The target is an HPt domain-containing protein from Burkholderiales.

Target sequence: MLDPEAIRRLRELDPSGGNKLLERVVAAFSNSLDRLLPDLAQARETDPPDFTVIRHVTHTLKSSSASLGATALSARCGDIETLAREGRDEGLSAQLDAMLQDIQQVRAALAALL

Starting minibinder: SSQEDPVMELLLNDVIQEVEELLKKYGLGEALRMHRRLARRAKAAKEAGDVSRAARVYSQLDALKDAIKAGDPRRIRRILEKVERILS

In silico complex, binder last:
Amino acid sequence: MLDPEAIRRLRELDPSGGNKLLERVVAAFSNSLDRLLPDLAQARETDPPDFTVIRHVTHTLKSSSASLGATALSARCGDIETLAREGRDEGLSAQLDAMLQDIQQVRAALAALL
Amino acid sequence: SSQEDPVMELLLNDVIQEVEELLKKYGLGEALRMHRRLARRAKAAKEAGDVSRAARVYSQLDALKDAIKAGDPRRIRRILEKVERILS
Repeated sequence: MLDPEAIRRLRELDPSGGNKLLERVVAAFSNSLDRLLPDLAQARETDPPDFTVIRHVTHTLKSSSASLGATALSARCGDIETLAREGRDEGLSAQLDAMLQDIQQVRAALAALL
Repeated sequence: SSQEDPVMELLLNDVIQEVEELLKKYGLGEALRMHRRLARRAKAAKEAGDVSRAARVYSQLDALKDAIKAGDPRRIRRILEKVERILS
């Protein structure tokens, strides 16, 4: 689920663990999800969905998931961002559901690192 | 490096939001207005590639959380003034 190379590079930035960098990054990612996922849920309540919010959420998660080595999640966020930018809602709900499943797997993998 | 840049962005955005939430929770309106102005400047510095300045701001805002929770208005002011100097 997580690219071990990305995790190793994070550990190398704080080799003693004294700055608690990995812990801080994982917490920041979790806090970001706690703020973004309610916005996403609200954006999905309309027909058509709120593409501006979906673009913002997926753009943010594309970057943050890449920083943690969650490359499959990051790629999916990029695909969804493209759909939202183009205003295309065909298949969008299924892609968002898959993204939410990816997020749960990434959360579990991050918890296992701590 | 390319990973360091997104990592600092994630950390900076998180601490900015945490401080905002604390300032709202404790009703510190003047500090909140100053924090919002400085946060915009800090994000702009990060977007311009100034990772070192972003890291220095991050460290100060992390300490600011403790000052807010302690109810220490002199320390809150000193930290915000320090952030302003870093960003000037």

Every structure we discuss, and every effect on binding, is a computer prediction rather than a laboratory measurement.

## Round 1: D62A

D62A is predicted to make binding weaker. Asp62, on the binder's third helix, forms a salt bridge with the target's Arg24. Alanine has neither the charge nor the reach for that, and it finds no lasting contact. Losing a polar group beside the arginine may be the cost. We keep the starting design as our parent sequence, the best so far, on which the next mutations are made.

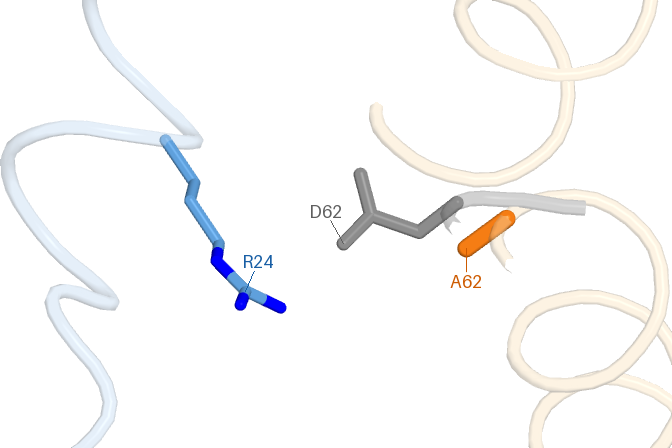
D62A beside target Arg24, with the old side chain in gray, the new one in orange and the target's residues in blue. In every panel, a dashed line is a polar contact in that particular model; some don't hold up in repeat predictions, and the text doesn't count them.

## Round 2: L11Y+E21R

The L11Y+E21R variant is expected to show far weaker binding than the parent sequence. On the binder's first helix, Leu11 rests against target Arg24 and Val25, while Glu21 only grazes target Arg35. The variant cannot be placed reliably on the target. Tyrosine's bulk or repulsion between arginines could be responsible, but this pair cannot tell us which, and we drop both.

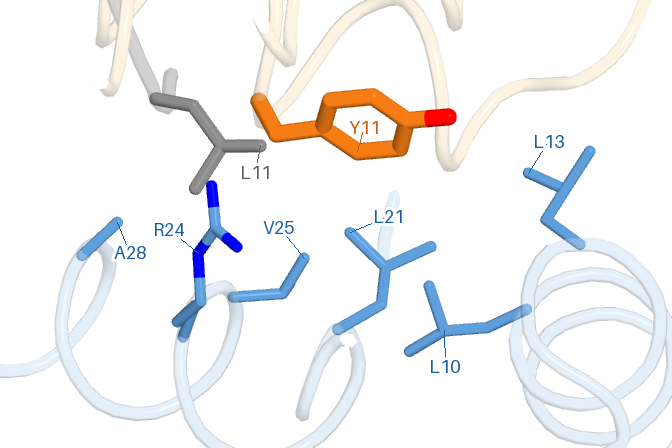
L11Y among target Leu10, Leu13, Leu21, Arg24, Val25 and Ala28.

## Round 3: E47A

With E47A in place, the binder is predicted to hold the target about as before. Position 47 lies on the binder's second helix, and neither glutamate nor alanine makes a steady contact from there, which probably explains the indifference. Glu47 stays.

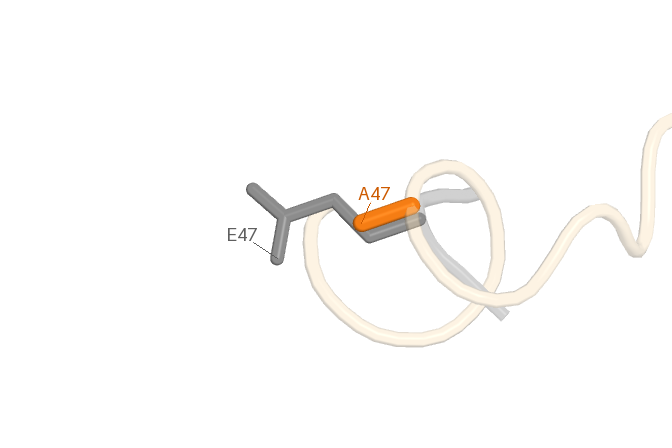
E47A, with no target residue near enough to draw.

## Round 4: E4W+L10F

E4W+L10F makes computed binding much weaker. On the first helix, binder Trp4 keeps glutamate's contact with target Leu13 and adds Leu21. Binder Phe10 keeps leucine's contacts with target Ala28, Phe29 and Ser64, and adds Leu68.

Elsewhere, binder Gln3 now leans on target Arg9, and the backbone of binder Pro6 hydrogen-bonds to target Ser67. But hydrogen bonds disappear between binder Gln3 and the backbone of target Ala6, and between binder Asp14 and target Asn31. The larger rings may shift the helix, so touching more need not mean fitting better. We keep neither.

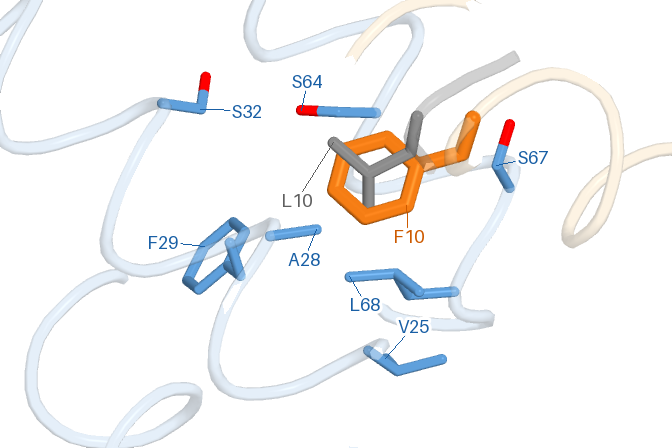
L10F with nearby target residues, including Ala28, Phe29, Ser64 and Leu68.

## Round 5: E9D

The E9D variant is expected to bind on par with the parent sequence. Binder Glu9, on the first helix, just brushes target Ser63. Aspartate keeps the charge but is shorter and has no steady partner. So faint a contact apparently matters little here, and we stay with glutamate.

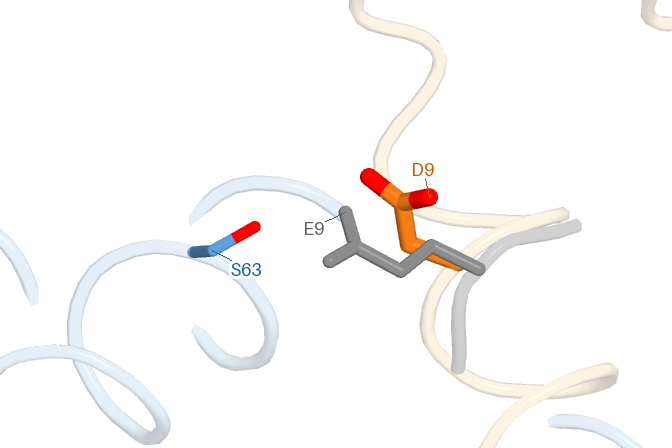
E9D next to target Ser63.

## Round 6: L10M+D62E

Once it carries L10M+D62E, the binder is predicted to grip the target more loosely. Binder Met10 retains leucine's contacts with target Ala28, Phe29 and Ser64 and also reaches Val25. Binder Glu62 loses the salt bridge to target Arg24 despite keeping the negative charge. Either methionine's flexibility or glutamate's extra length could be the trouble, and both are set aside.

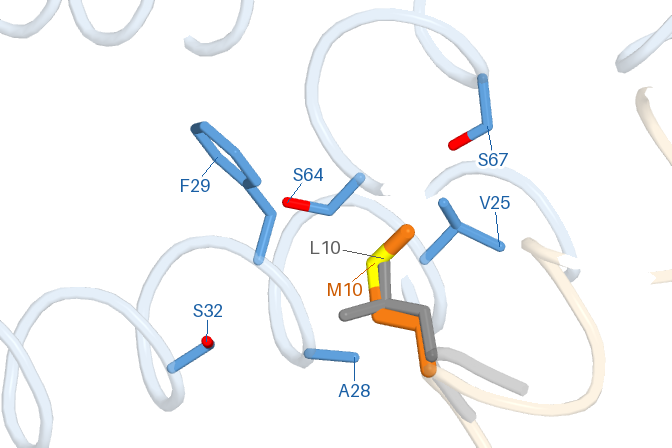
L10M with target residues including Val25, Ala28, Phe29 and Ser64.

## Round 7: L11Y

L11Y makes predicted binding far weaker. Binder Leu11 nestles against target Arg24 and Val25, and with tyrosine there, no trustworthy arrangement of the complex emerges. So this mutation can do the damage we saw in round 2 without help from E21R. Probably the site suits a compact hydrocarbon and cannot house a long ring with a polar tip. We keep leucine.

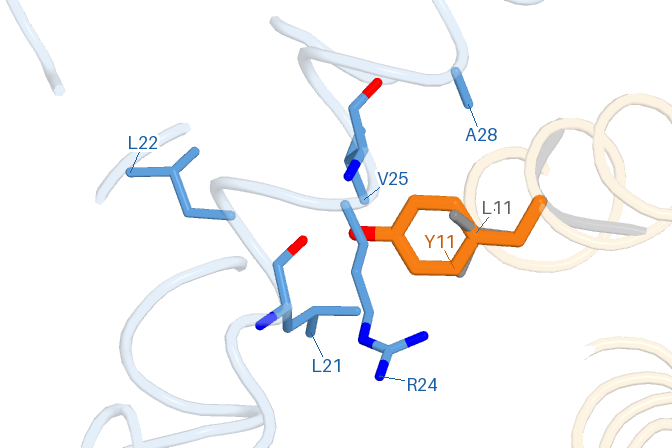
L11Y, overlaid on the earlier design's pose, near target Leu21, Leu22, Arg24, Val25 and Ala28.

## Round 8: Q17H+K46L

The Q17H+K46L variant is expected to show stronger binding than the parent sequence. On the binder's first helix, His17 lies against target Arg35, as glutamine did. On its second helix, neither Lys46 nor Leu46 has a steady target contact.

The contacts, then, don't explain the gain. A flat histidine ring may sit well against arginine, or leucine may stabilize the binder's own helix, but we cannot credit either alone. Both go into the new parent sequence.

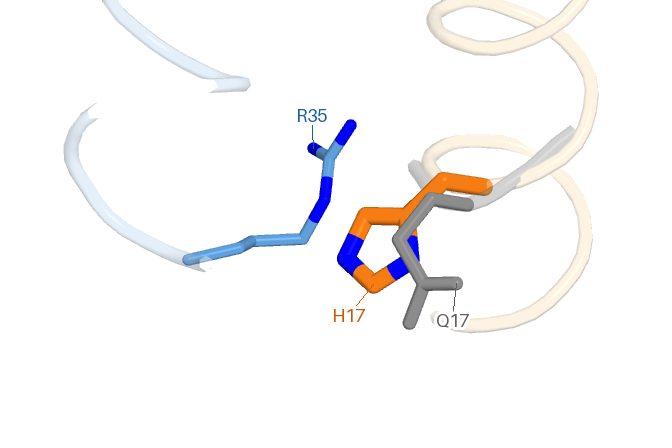
Q17H alongside target Arg35.

## Round 9: D14N

With D14N introduced, the modelled binder holds the target more loosely. Binder Asp14, on the first helix, touches target Ala28 and hydrogen-bonds to Asn31, and asparagine does the same. What changes is the charge. Asp14 formed a salt bridge with target Arg35 in the starting design, and although the current parent sequence lacks that bridge, a longer-range attraction may still help. Aspartate stays.

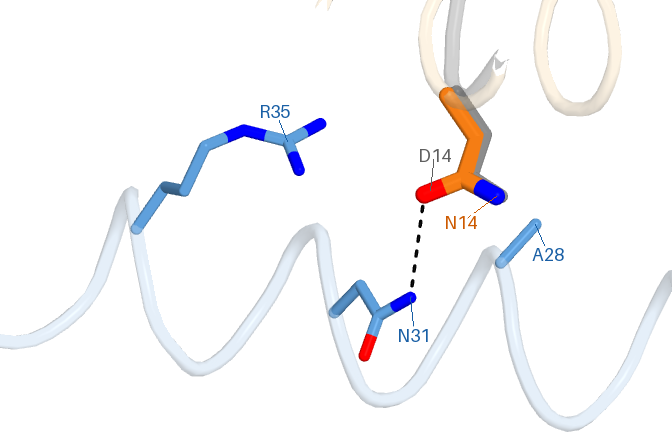
D14N with target Ala28, Asn31 and Arg35.

## Round 10: E4A+D62A

E4A+D62A is computed to weaken binding. Binder Glu4 no longer has a steady target contact in this parent sequence, and alanine gains none. Binder Ala62 again gives up the salt bridge with target Arg24. Round 1 suggests that D62A could account for the loss, though we haven't seen E4A alone. Neither is carried forward.

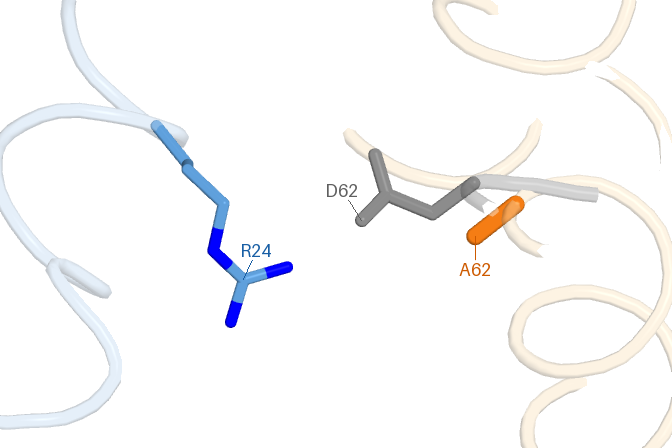
D62A opposite target Arg24.

## Round 11: L10F

We expect the L10F variant to show much weaker binding than the parent sequence. Binder Leu10 fits against target Ala28, Phe29 and Ser64, whereas phenylalanine leaves the binder without a dependable position on the target. This time there is no Trp4 to share the blame. A rigid, broad ring is probably too much for the space, so we retain leucine.

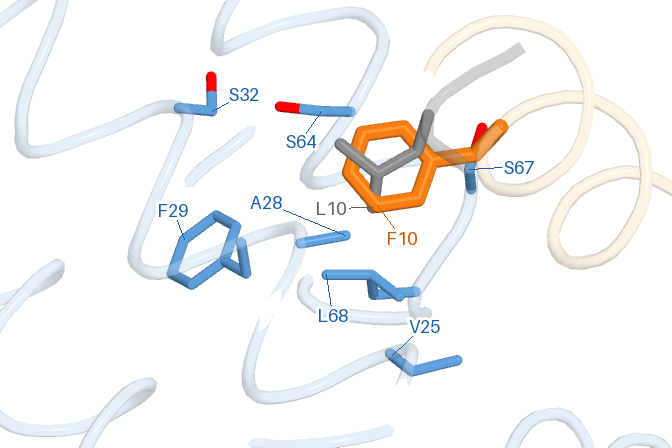
L10F amid target Val25, Ala28, Phe29, Ser32, Ser64, Ser67 and Leu68.

## Round 12: V7H

Once V7H goes in, the binder is predicted to attach far more loosely. Binder Val7, on the first helix, makes a hydrophobic contact with the target's own Leu10. Histidine keeps that, reaches target Val25 and Ser67, and hydrogen-bonds to the Ser67 backbone.

Meanwhile, binder Gln3 loses its hydrogen bond to target Arg9, and binder Pro6 comes away from target Ser67. The larger, more polar ring seems to gain its contacts at its neighbors' expense. We keep valine.

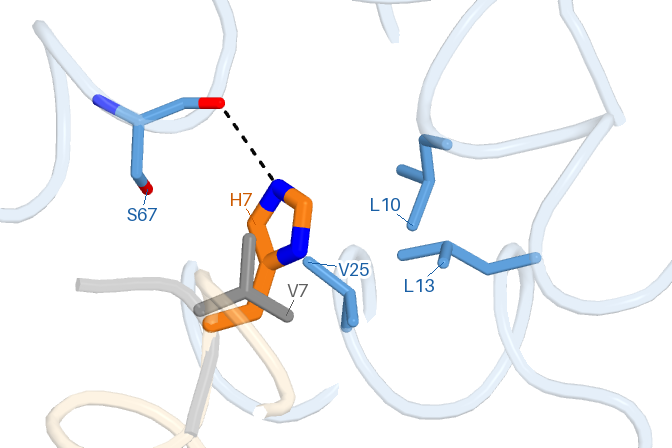
V7H with target Leu10, Leu13, Val25 and Ser67.

## Round 13: P6L

P6L makes predicted binding stronger. Binder Pro6, near the start of the first helix, touches target Ser67. Leucine covers both Ser67 and Ala66, and binder Gln3 now settles against target Ser67 too. Leucine plausibly spreads more nonpolar surface over these small residues, and replacing proline may also ease the helix geometry. P6L joins Q17H+K46L in the parent sequence.

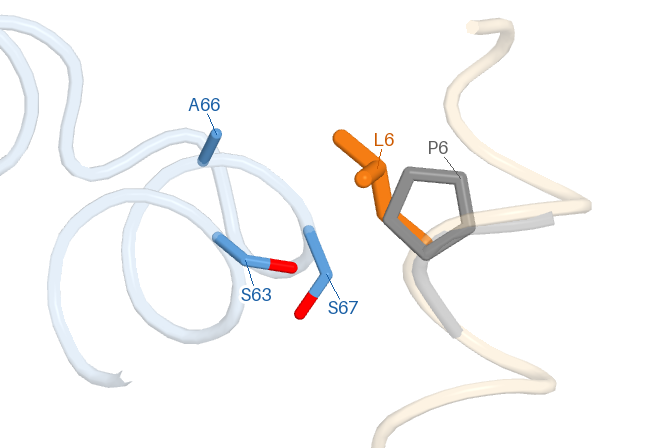
P6L beside target Ser63, Ala66 and Ser67.

## Round 14: D62S

The D62S variant is expected to bind about as well as the parent sequence. Yet binder Ser62 loses the salt bridge with target Arg24 and makes no lasting contact, just as alanine did. So the bridge is dispensable, at least here. Serine's small polar side chain may be enough, or Leu6 may make the interface more forgiving; the contacts don't settle it. Asp62 remains.

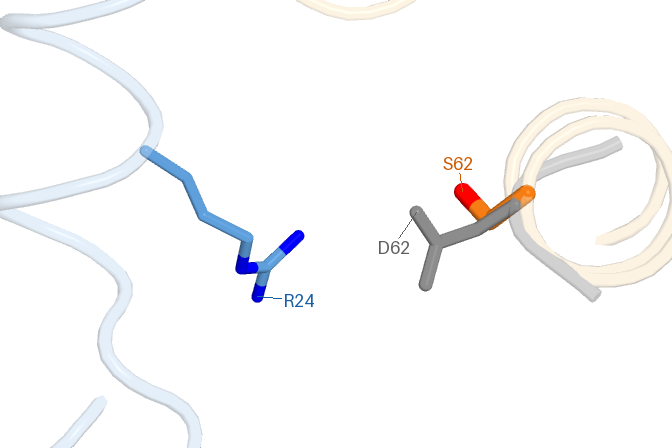
D62S near target Arg24.

## Round 15: Q3L+E9T

With Q3L+E9T, the binder is computed to hold the target less tightly. Binder Gln3, early in the first helix, hydrogen-bonds to target Arg9 and to the backbones of Ala6 and Ser67. Leucine touches target Arg9, Leu13 and Ser67, but its side chain cannot form those bonds.

Binder Glu9 hydrogen-bonds to target Ser63 in this parent sequence, whereas threonine only skims it. Binder Val7 also loses touch with target Leu10 and Ser67. The missing hydrogen bonds are a likely cause, though we cannot divide the blame, and we discard both mutations.

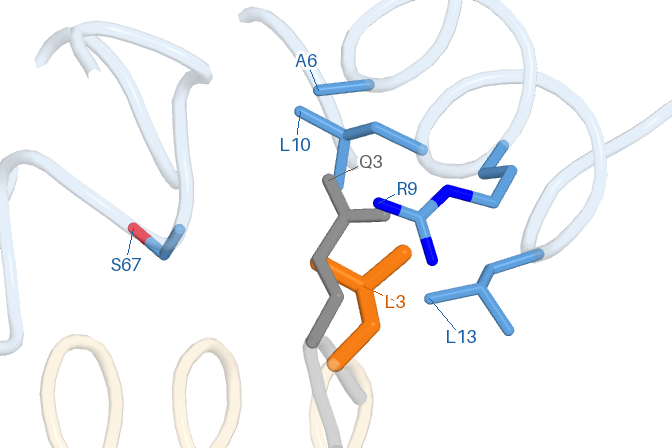
Q3L among target Ala6, Arg9, Leu10, Leu13 and Ser67.

## Round 16: V7N+D14M

V7N+D14M makes modelled binding far weaker. Binder Val7 normally sits against target Leu10 and Ser67, while binder Asp14 touches target Ala28 and hydrogen-bonds to Asn31. The variant's placement is too uncertain to read new contacts from. It puts a polar amide at a hydrophobic contact and a greasy chain at a polar one, and either could hurt. The parent sequence stands.

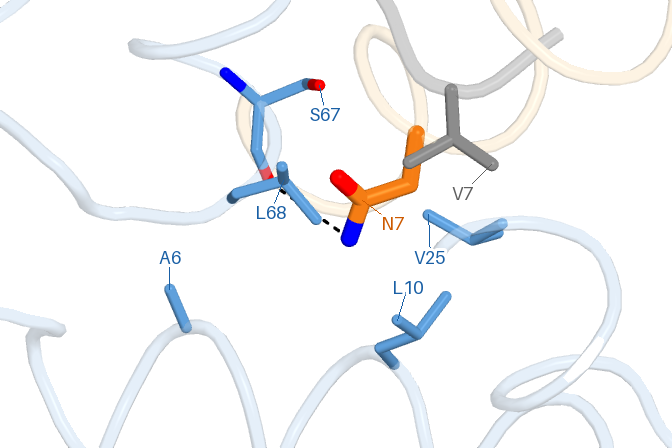
V7N with target Ala6, Leu10, Val25, Ser67 and Leu68.

## Round 17: L10I+L11Y

The L10I+L11Y variant is predicted to bind much more weakly than the parent sequence. Binder Leu10 and Leu11 together cover target Arg24, Val25, Ala28, Phe29 and Ser64, and replacing both leaves no convincing bound arrangement. Since L11Y was already so damaging alone, this tells us little about isoleucine. Both leucines stay.

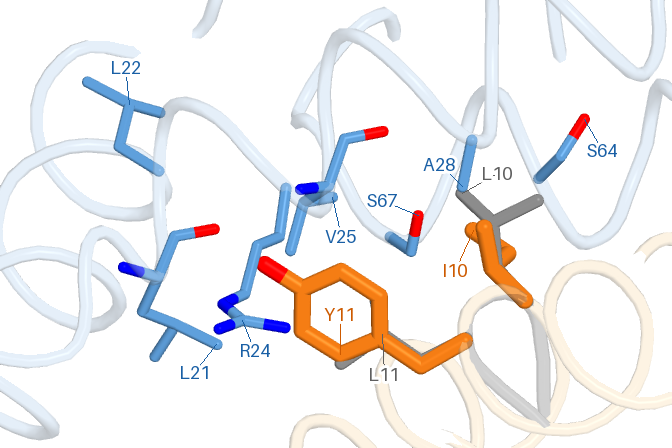
L10I+L11Y, overlaid on the earlier design's pose, near target residues including Arg24, Val25, Ala28 and Ser64.

## Round 18: L10I

With L10I alone, the binder is expected to hold the target far more loosely. Binder Ile10 meets target Ala28, Phe29 and Ser64 just as leucine does, but binder Gln3 and Val7 both stop pressing against target Ser67. Isoleucine is the same size as leucine and branches closer to the backbone, which may nudge the helix out of place. We keep leucine.

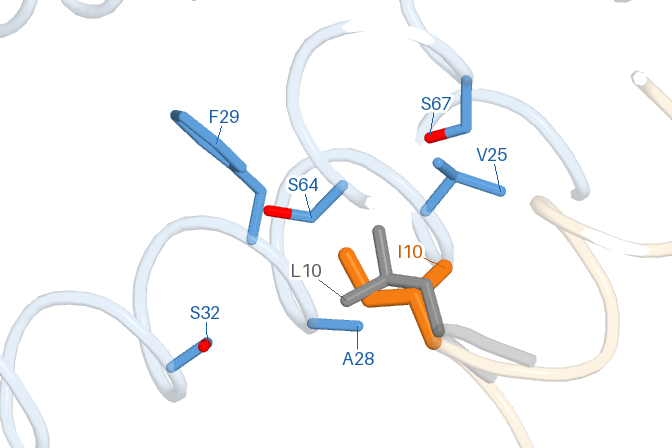
L10I with target residues including Ala28, Phe29, Ser64 and Ser67.

## What this target wants

Our best design overall carries P6L+Q17H+K46L, and it is predicted to bind far more strongly than the starting design, through a confidently modelled interface.

Final sequence: SSQEDLVMELLLNDVIHEVEELLKKYGLGEALRMHRRLARRAKAALEAGDVSRAARVYSQLDALKDAIKAGDPRRIRRILEKVERILS

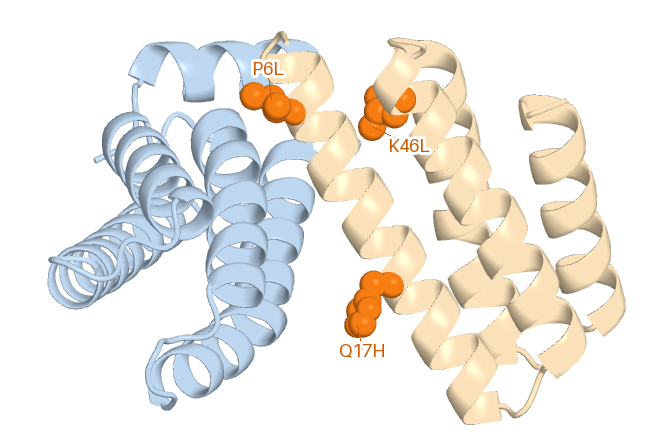
The whole final complex, with the target in pale blue, the binder in pale orange and the side chains changed by P6L+Q17H+K46L as orange spheres.

The predictions favor a first helix with a closely fitted aliphatic face. Binder Leu10 meets target Ala28, Phe29 and Ser64, binder Leu11 meets target Arg24 and Val25, and binder Val7 meets target Leu10 and Ser67. Leucine at binder position 6 extends that face over target Ala66.

Around it, they favor polar partners: binder Gln3 for target Arg9 and the backbones of Ala6 and Ser67, and a negatively charged binder Asp14 by target Asn31. Binder Glu9 hydrogen-bonds to target Ser63, though its own worth is unclear. Binder His17, against target Arg35, is supported only together with binder Leu46.

From the third helix, binder Tyr58 hydrogen-bonds to target Arg24, but we never vary it. Binder Asp62 pairs with the same arginine, and a short polar side chain seems to suffice there, since serine is tolerated.

Finally, the predictions argue against aromatic rings at binder positions 7, 10 and 11, early branching at position 10, losing the charge at position 14, and alanine at position 62. They favor extra contact where it leaves the neighboring interactions intact.